# Substitutions in a helical minibinder against a DUF4160 protein

The target is a DUF4160 domain-containing protein from Bacteroidota, possibly just one domain of it.

Target sequence: MPTISIIDSIKIDVYSREHPPPHFHAIYAEYEELIIISTLETYQGELPKTQRKKVIKWAKGREDILLENFKRLNPRL

Starting binder: MNLLDQIEFLQRRFRRAARYLAAAIRAFRRARRAGRSRGEIAALRRRIRRIIRMMRRLVRAIRRRRRELQ

Predicted structure:
């Protein structure tokens, strides 16, 4: 199951078969944003401002854990 | 992310938005039939319009990427 966490109805997922740079998905209602793990900047997509702020607050300090999950699910292919 | 991957992601977002639009329209119709407050009905209408605007942006973004492939 790729879901790492659920924060106030925002789903945080890391998937297999993903392209670099290492990233995670934040999903809320009709929105989805791919966020670069190392910088916490937007790779693609969008979230509403309030939800994005919550995701970034949660992700700060968890970059290593997110990266380890990305590497586990996306071994060097 | 190459152009084909970008188009596929945009299409996924469009399909997701379409599902949420259908749900929002159903909720709006139910609220009207049930005589819910003017505020509730107005909020649902605003949500529908917001989703439609997002879907229109996604269509334009897809068209731009497809032109770049030509």
């Amino acid at each position: 199951m790729p879901t790492i966490s659920i924060i106030d109805s925002i789903k945080i997922d890391v998937y297999s078969r993903e392209h670099p740079p290492p990233h995670f998905h934040a999903i809320y209602a009709e929105y989805e944003e791919l966020i670069i793990i190392s910088t916490l900047e937007t790779y693609q997509g969008e979230l509403p401002k309030t939800q994005r702020k919550k995701v970034i607050k949660w992700a700060k300090g968890r970059e290593d854990i997110l990266l380890e999950n990305f590497k586990r699910l996306n071994p060097r292919l | 992310m190459n152009l084909l991957d970008q188009i596929e992601f945009l299409q996924r977002r469009f399909r997701r938005a379409a599902r949420y639009l259908a749900a929002a329209i159903r909720a709006f119709r139910r609220a009207r039939r049930a005589g819910r407050s003017r505020g509730e009905i107005a909020a649902l209408r605003r949500r529908i319009r917001r989703i439609i605007r997002m879907m229109r942006r996604l269509v334009r973004a897809i068209r731009r990427r497809r032109r770049e492939l030509q």

The target's site combines strand residues H25, I27, Y31, E32 and L34 with loop residues H19, A29, E30 and Y43 through E46. The binder has 70 residues and two arginine-rich helices. All structures and binding outcomes here are computational predictions, not measurements. Each variant is made from, and compared with, the best design so far, called the reference.

## 1. N2->S/E8->P/Y20->H

Binder Y20 rests against target A29 and E30, while binder N2 and E8 have no steady partner. The variant is expected to be a far weaker binder, and cannot be placed reliably on the target. Proline may disturb the first helix, though its effect is not isolated.

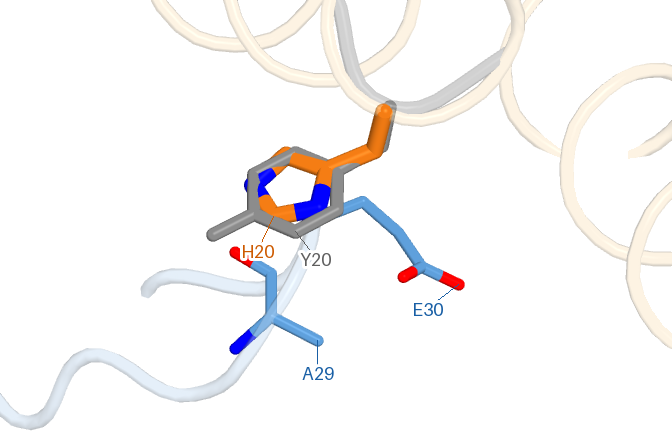
Y20->H beside target A29 and E30, with the old side chain gray, the new one orange and target residues blue. Here and below, any dashes link polar atoms that lie close in one sampled model; the text follows the consensus of the predictions, so the two can differ.

## 2. L4->E/E8->P/Y20->H

The substitutions at 8 and 20 recur, now with one at binder L4, which has no lasting target contact. The calculation disfavors this set. H20 still lies against target A29 and E30 and adds a hydrogen bond to the A29 backbone, so the cost may arise at position 4 or 8.

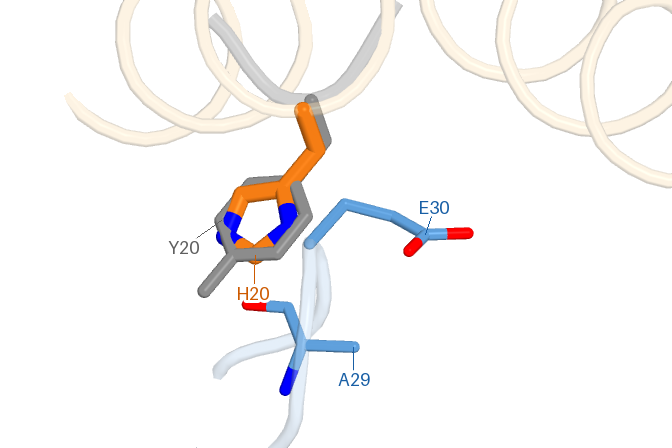
Y20->H with target A29 and E30.

## 3. F9->Q/R47->H

Binder F9 covers target E32, L34, Q44 and G45, and R47 forms a salt bridge with target E30. Replacing both is predicted to be strongly deleterious. No dependable complex emerges, plausibly because glutamine lacks the ring's broad surface and histidine is mostly uncharged.

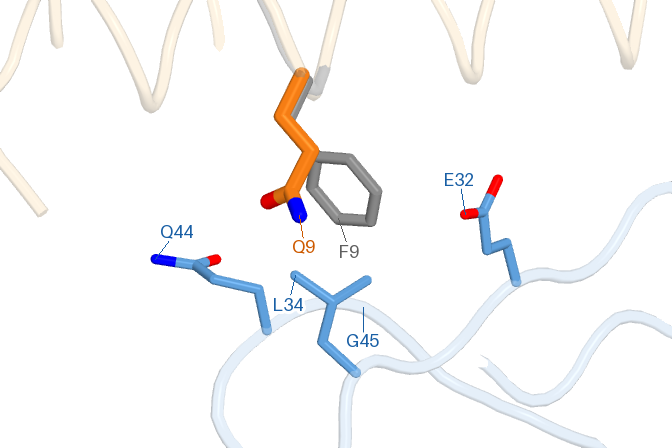
F9->Q overlaid on the reference pose, with target E32, L34, Q44 and G45.

## 4. A17->M/Y20->R/R50->K

Binder A17 only grazes target E30, Y20 leans on A29 and E30, and R50 has no steady partner. The calculation heavily disfavors the variant and leaves its placement uncertain. Long side chains at 17 and 20 may crowd the target loop.

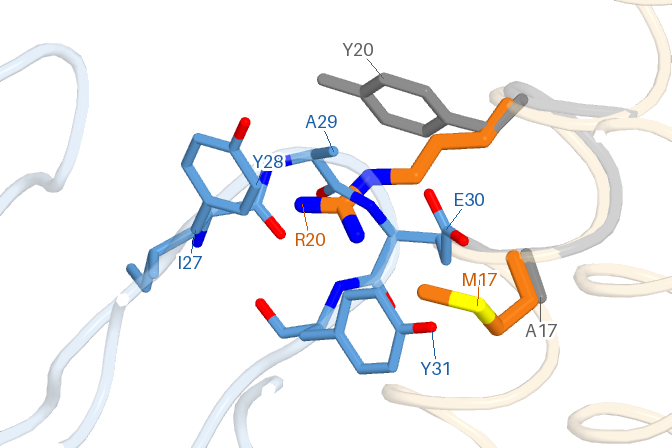
Y20->R/A17->M on the reference pose, near target I27 through Y31.

## 5. F9->Y/R13->H

Binder F9 sits on the patch around target L34, while R13 touches target G45 and pairs with E46. Much weaker binding is expected, with no clear docking arrangement. The added hydroxyl may fit poorly, or the loss of arginine's charge may dominate.

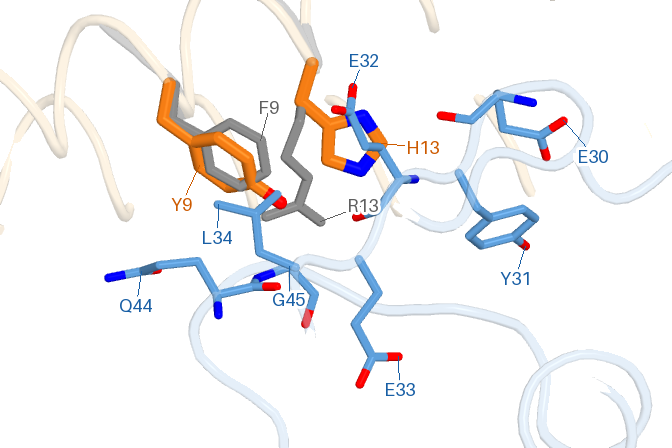
F9->Y/R13->H on the reference pose, near target E32, L34, Q44 and G45.

## 6. R13->K/R57->K

Both binder arginines form salt bridges with target E46, one from each helix. The lysines are predicted to be highly deleterious, and the model settles on no pose. Since charge is conserved, arginine's reach and capacity for paired hydrogen bonds probably matter at one or both positions.

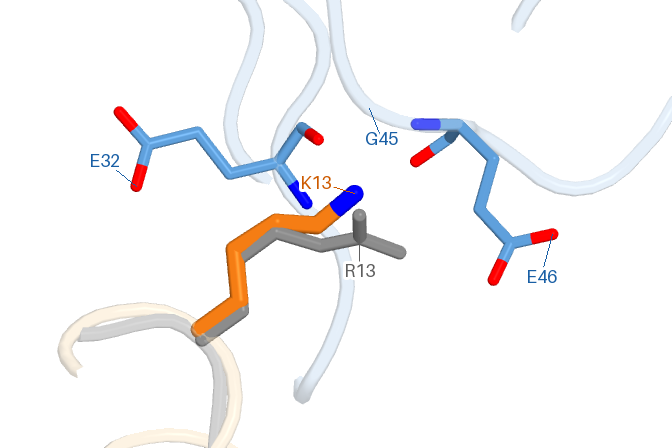
R13->K on the reference pose, with target E32, G45 and E46.

## 7. D5->R/Y20->R

Binder D5 hydrogen-bonds to target H19, and Y20 meets target A29 and E30. This variant is expected to bind far more weakly, and its position is unresolved. Extra positive charge is apparently not enough, even at an acidic site.

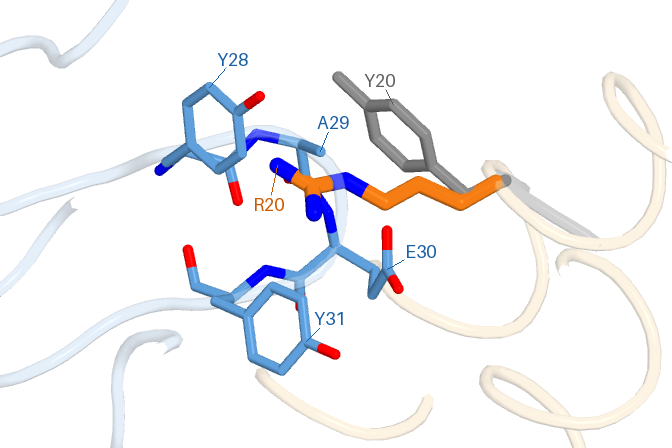
Y20->R on the reference pose, beside target Y28 through Y31.

## 8. F9->L/R16->Y/Y20->M

Both of the binder's contacting rings, F9 and Y20, are replaced along with R16, which lies against target E30 and hydrogen-bonds to the A29 backbone. The calculation strongly disfavors the combination and finds no convincing complex. Altered packing and the loss of arginine's hydrogen-bond donors could each contribute.

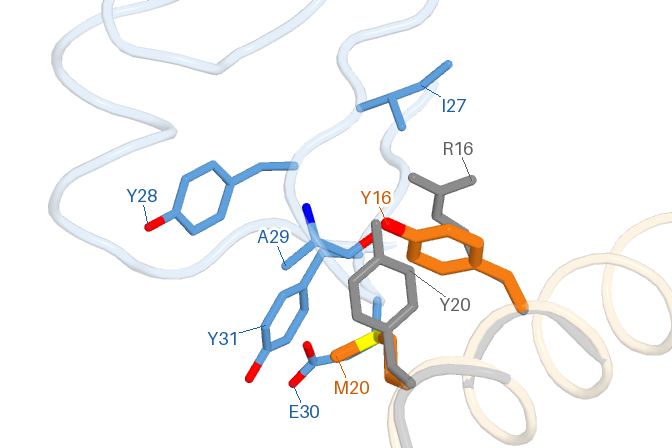
R16->Y/Y20->M on the reference pose, with target I27 through Y31.

## 9. D5->S/F9->N/Y20->H

The original residues touch target H19, the L34 patch and the A29 loop, respectively. Predicted binding falls sharply, leaving no trustworthy geometry. Small, polar asparagine is a likely culprit, as it could hardly cover the surface that phenylalanine does.

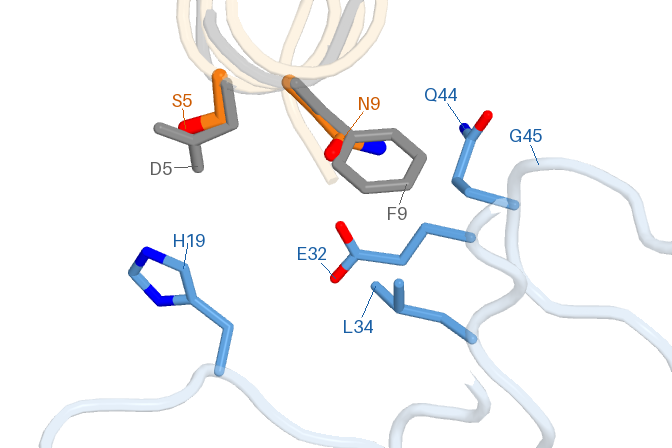
F9->N/D5->S on the reference pose, with target H19, E32, L34, Q44 and G45.

## 10. R16->N/R47->K

Binder R16 and R47 converge on target E30, through packing and a salt bridge respectively. The pair of substitutions is predicted to be severely deleterious. The binder cannot be positioned with confidence, perhaps because the shorter side chains fail to reach that loop.

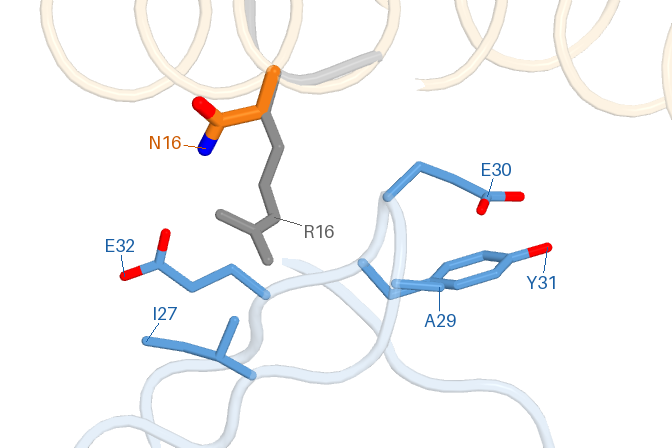
R16->N on the reference pose, near target I27 and A29 through E32.

## 11. F9->Y/Y20->D/R57->M

Binder F9 and Y20 supply aromatic packing, and R57 pairs with target E46. A far weaker binder is expected, without a well-defined pose. Methionine cannot form a salt bridge and aspartate may repel target E30, so tyrosine's own effect remains unknown.

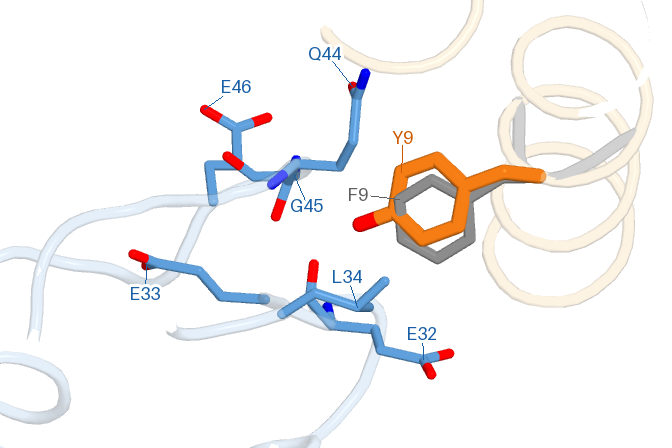
F9->Y on the reference pose, near target E32 through L34 and Q44 through E46.

## 12. R12->K/R47->T

Binder R12 and R47 form salt bridges with target E32 and E30, respectively. The calculation disfavors this variant by a wide margin and gives no reliable contacts. Threonine removes a charge, and lysine may be an imperfect stand-in for arginine.

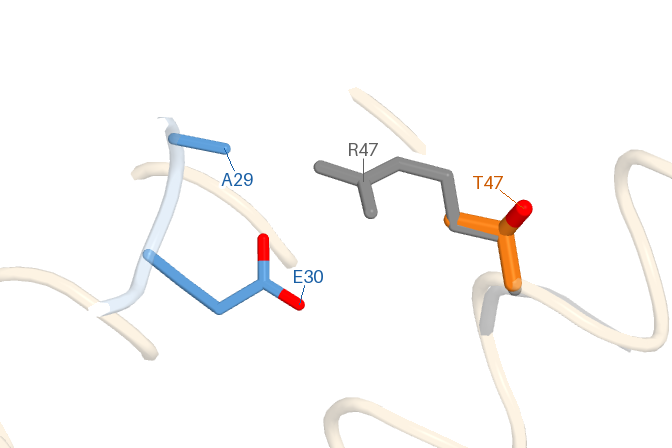
R47->T on the reference pose, with target A29 and E30.

## 13. L4->P/R30->E

Neither binder L4 nor binder R30, both in the first helix, touches the target consistently. The substitutions are predicted to be beneficial, and this variant becomes the reference. The new residues have no steady partners either, and binder D5 loses its hydrogen bond to target H19, so the contacts do not explain the gain.

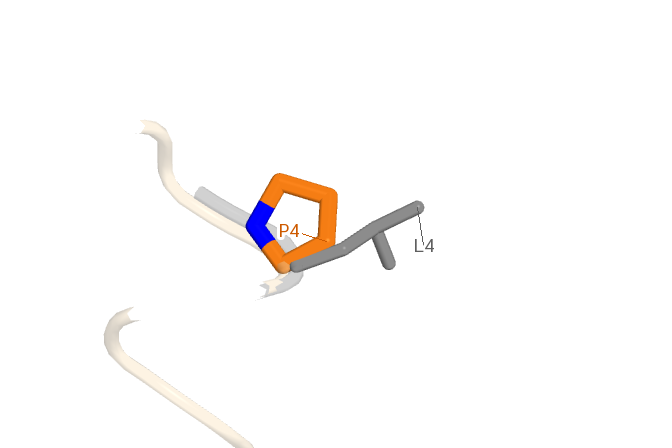
L4->P, with no target residue near enough to draw.

## 14. L10->N/Y20->H/R49->P

Binder Y20 rests on target A29 and E30, whereas L10 in the first helix and R49 in the second lack stable contacts. The calculation favors this variant, and all three substitutions join the reference. H20 keeps the packing and hydrogen-bonds to the target A29 backbone. That may help, but the same histidine appears in disfavored variants 1, 2 and 9, so the accompanying changes seem to matter.

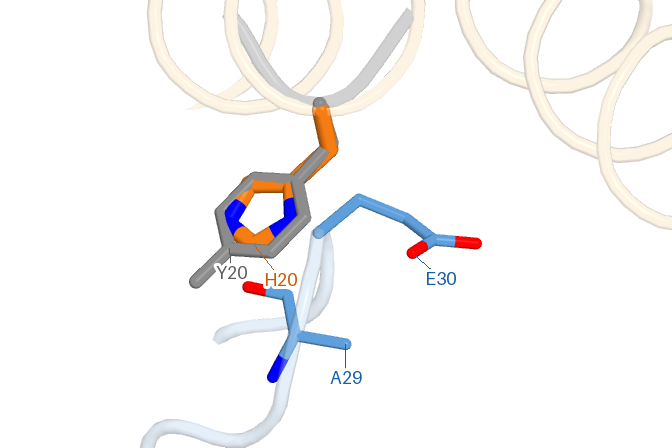
Y20->H next to target A29 and E30.

## 15. R12->Q/V59->A/R66->Q

Binder R12 pairs with target E32, while V59 and R66 make no persistent contact. Binding is expected to be much weaker, and no credible pose remains. Removing the charge that faces E32 is the simplest explanation.

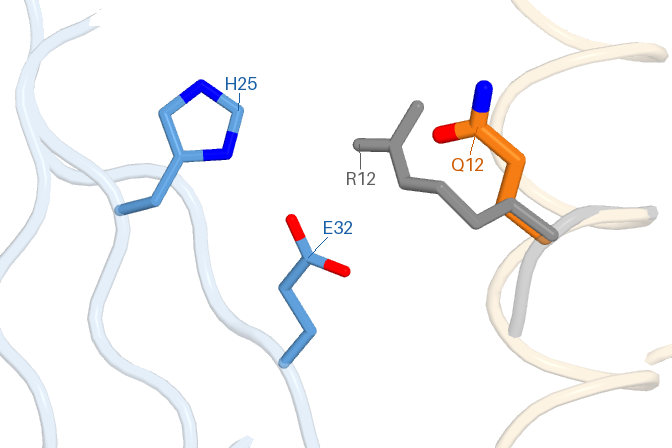
R12->Q on the reference pose, with target H25 and E32.

## 16. Q6->N/H20->W

Binder Q6 just brushes target Q44, and H20 touches target A29 and E30 while bonding to the A29 backbone. The change is predicted to be strongly deleterious, with the binder's placement in doubt. Tryptophan may be too bulky to reproduce histidine's fit.

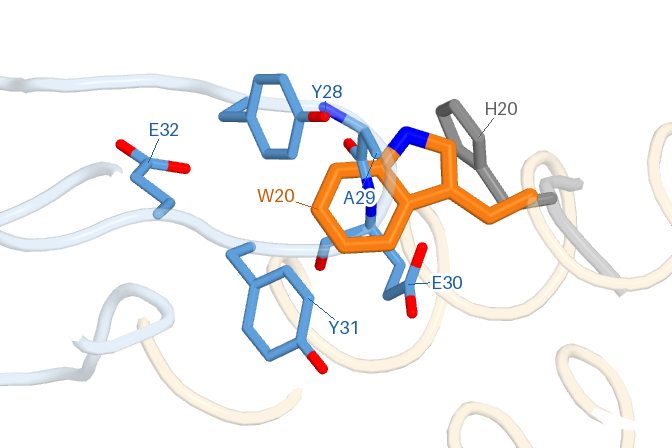
H20->W on the reference pose, beside target Y28 through E32.

## 17. F28->Y/R66->Q

Binder F28 and R66 have no regular target partners. The pair is predicted to be neutral, and the reference stays. Neither replacement gains a steady contact. The apparent tolerance of R66->Q suggests that variant 15 suffers from R12->Q or V59->A instead.

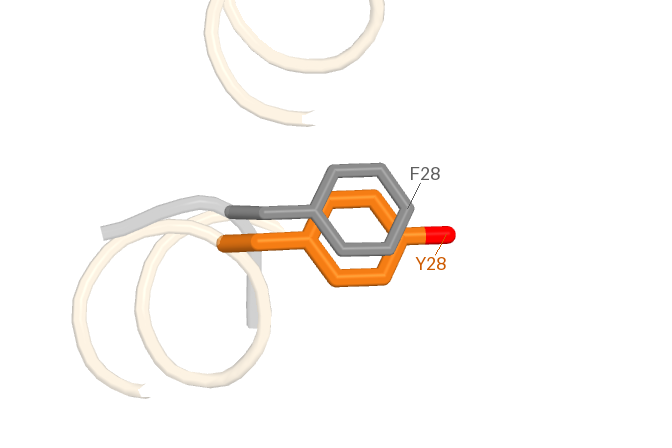
F28->Y, with no target residue close enough to show.

## The best design and what the target wants

The best design is variant 14, which carries L4->P/L10->N/Y20->H/R30->E/R49->P. It is expected to be a far stronger binder than the start, and its interface is modelled with confidence.

Final binder: MNLPDQIEFNQRRFRRAARHLAAAIRAFREARRAGRSRGEIAALRRRIPRIIRMMRRLVRAIRRRRRELQ

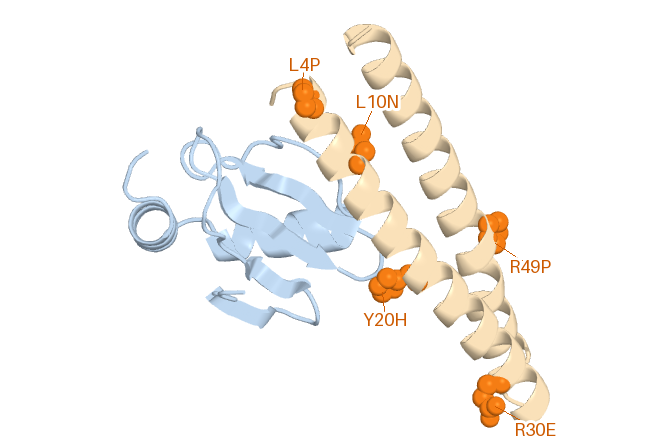
The final complex, with the target pale blue, the binder pale orange and side chains that differ from the start as orange spheres.

The predictions favor arginines facing the target's glutamates: binder R12 opposite E32, R13 and R57 opposite E46, and R47 opposite E30. They also favor keeping phenylalanine at binder position 9, over target E32, L34, Q44 and G45. The target A29 backbone accepts hydrogen bonds from binder R16, which also touches target I27 and E30, and from H20, where a compact ring with a donor appears suitable. Binder M1 meets target Y43 and Q44, I51 meets E30, and M54 meets E30 and Y31, though these hydrophobic residues are never varied.

The calculation disfavors every variant that replaces F9 or an interface arginine, even with tyrosine or lysine, and those with arginine, aspartate, methionine or tryptophan at position 20. The bond to target H19 appears dispensable. Because substitutions always come in groups, each of these preferences is an inference, and the retained prolines are no general argument for putting proline in helices.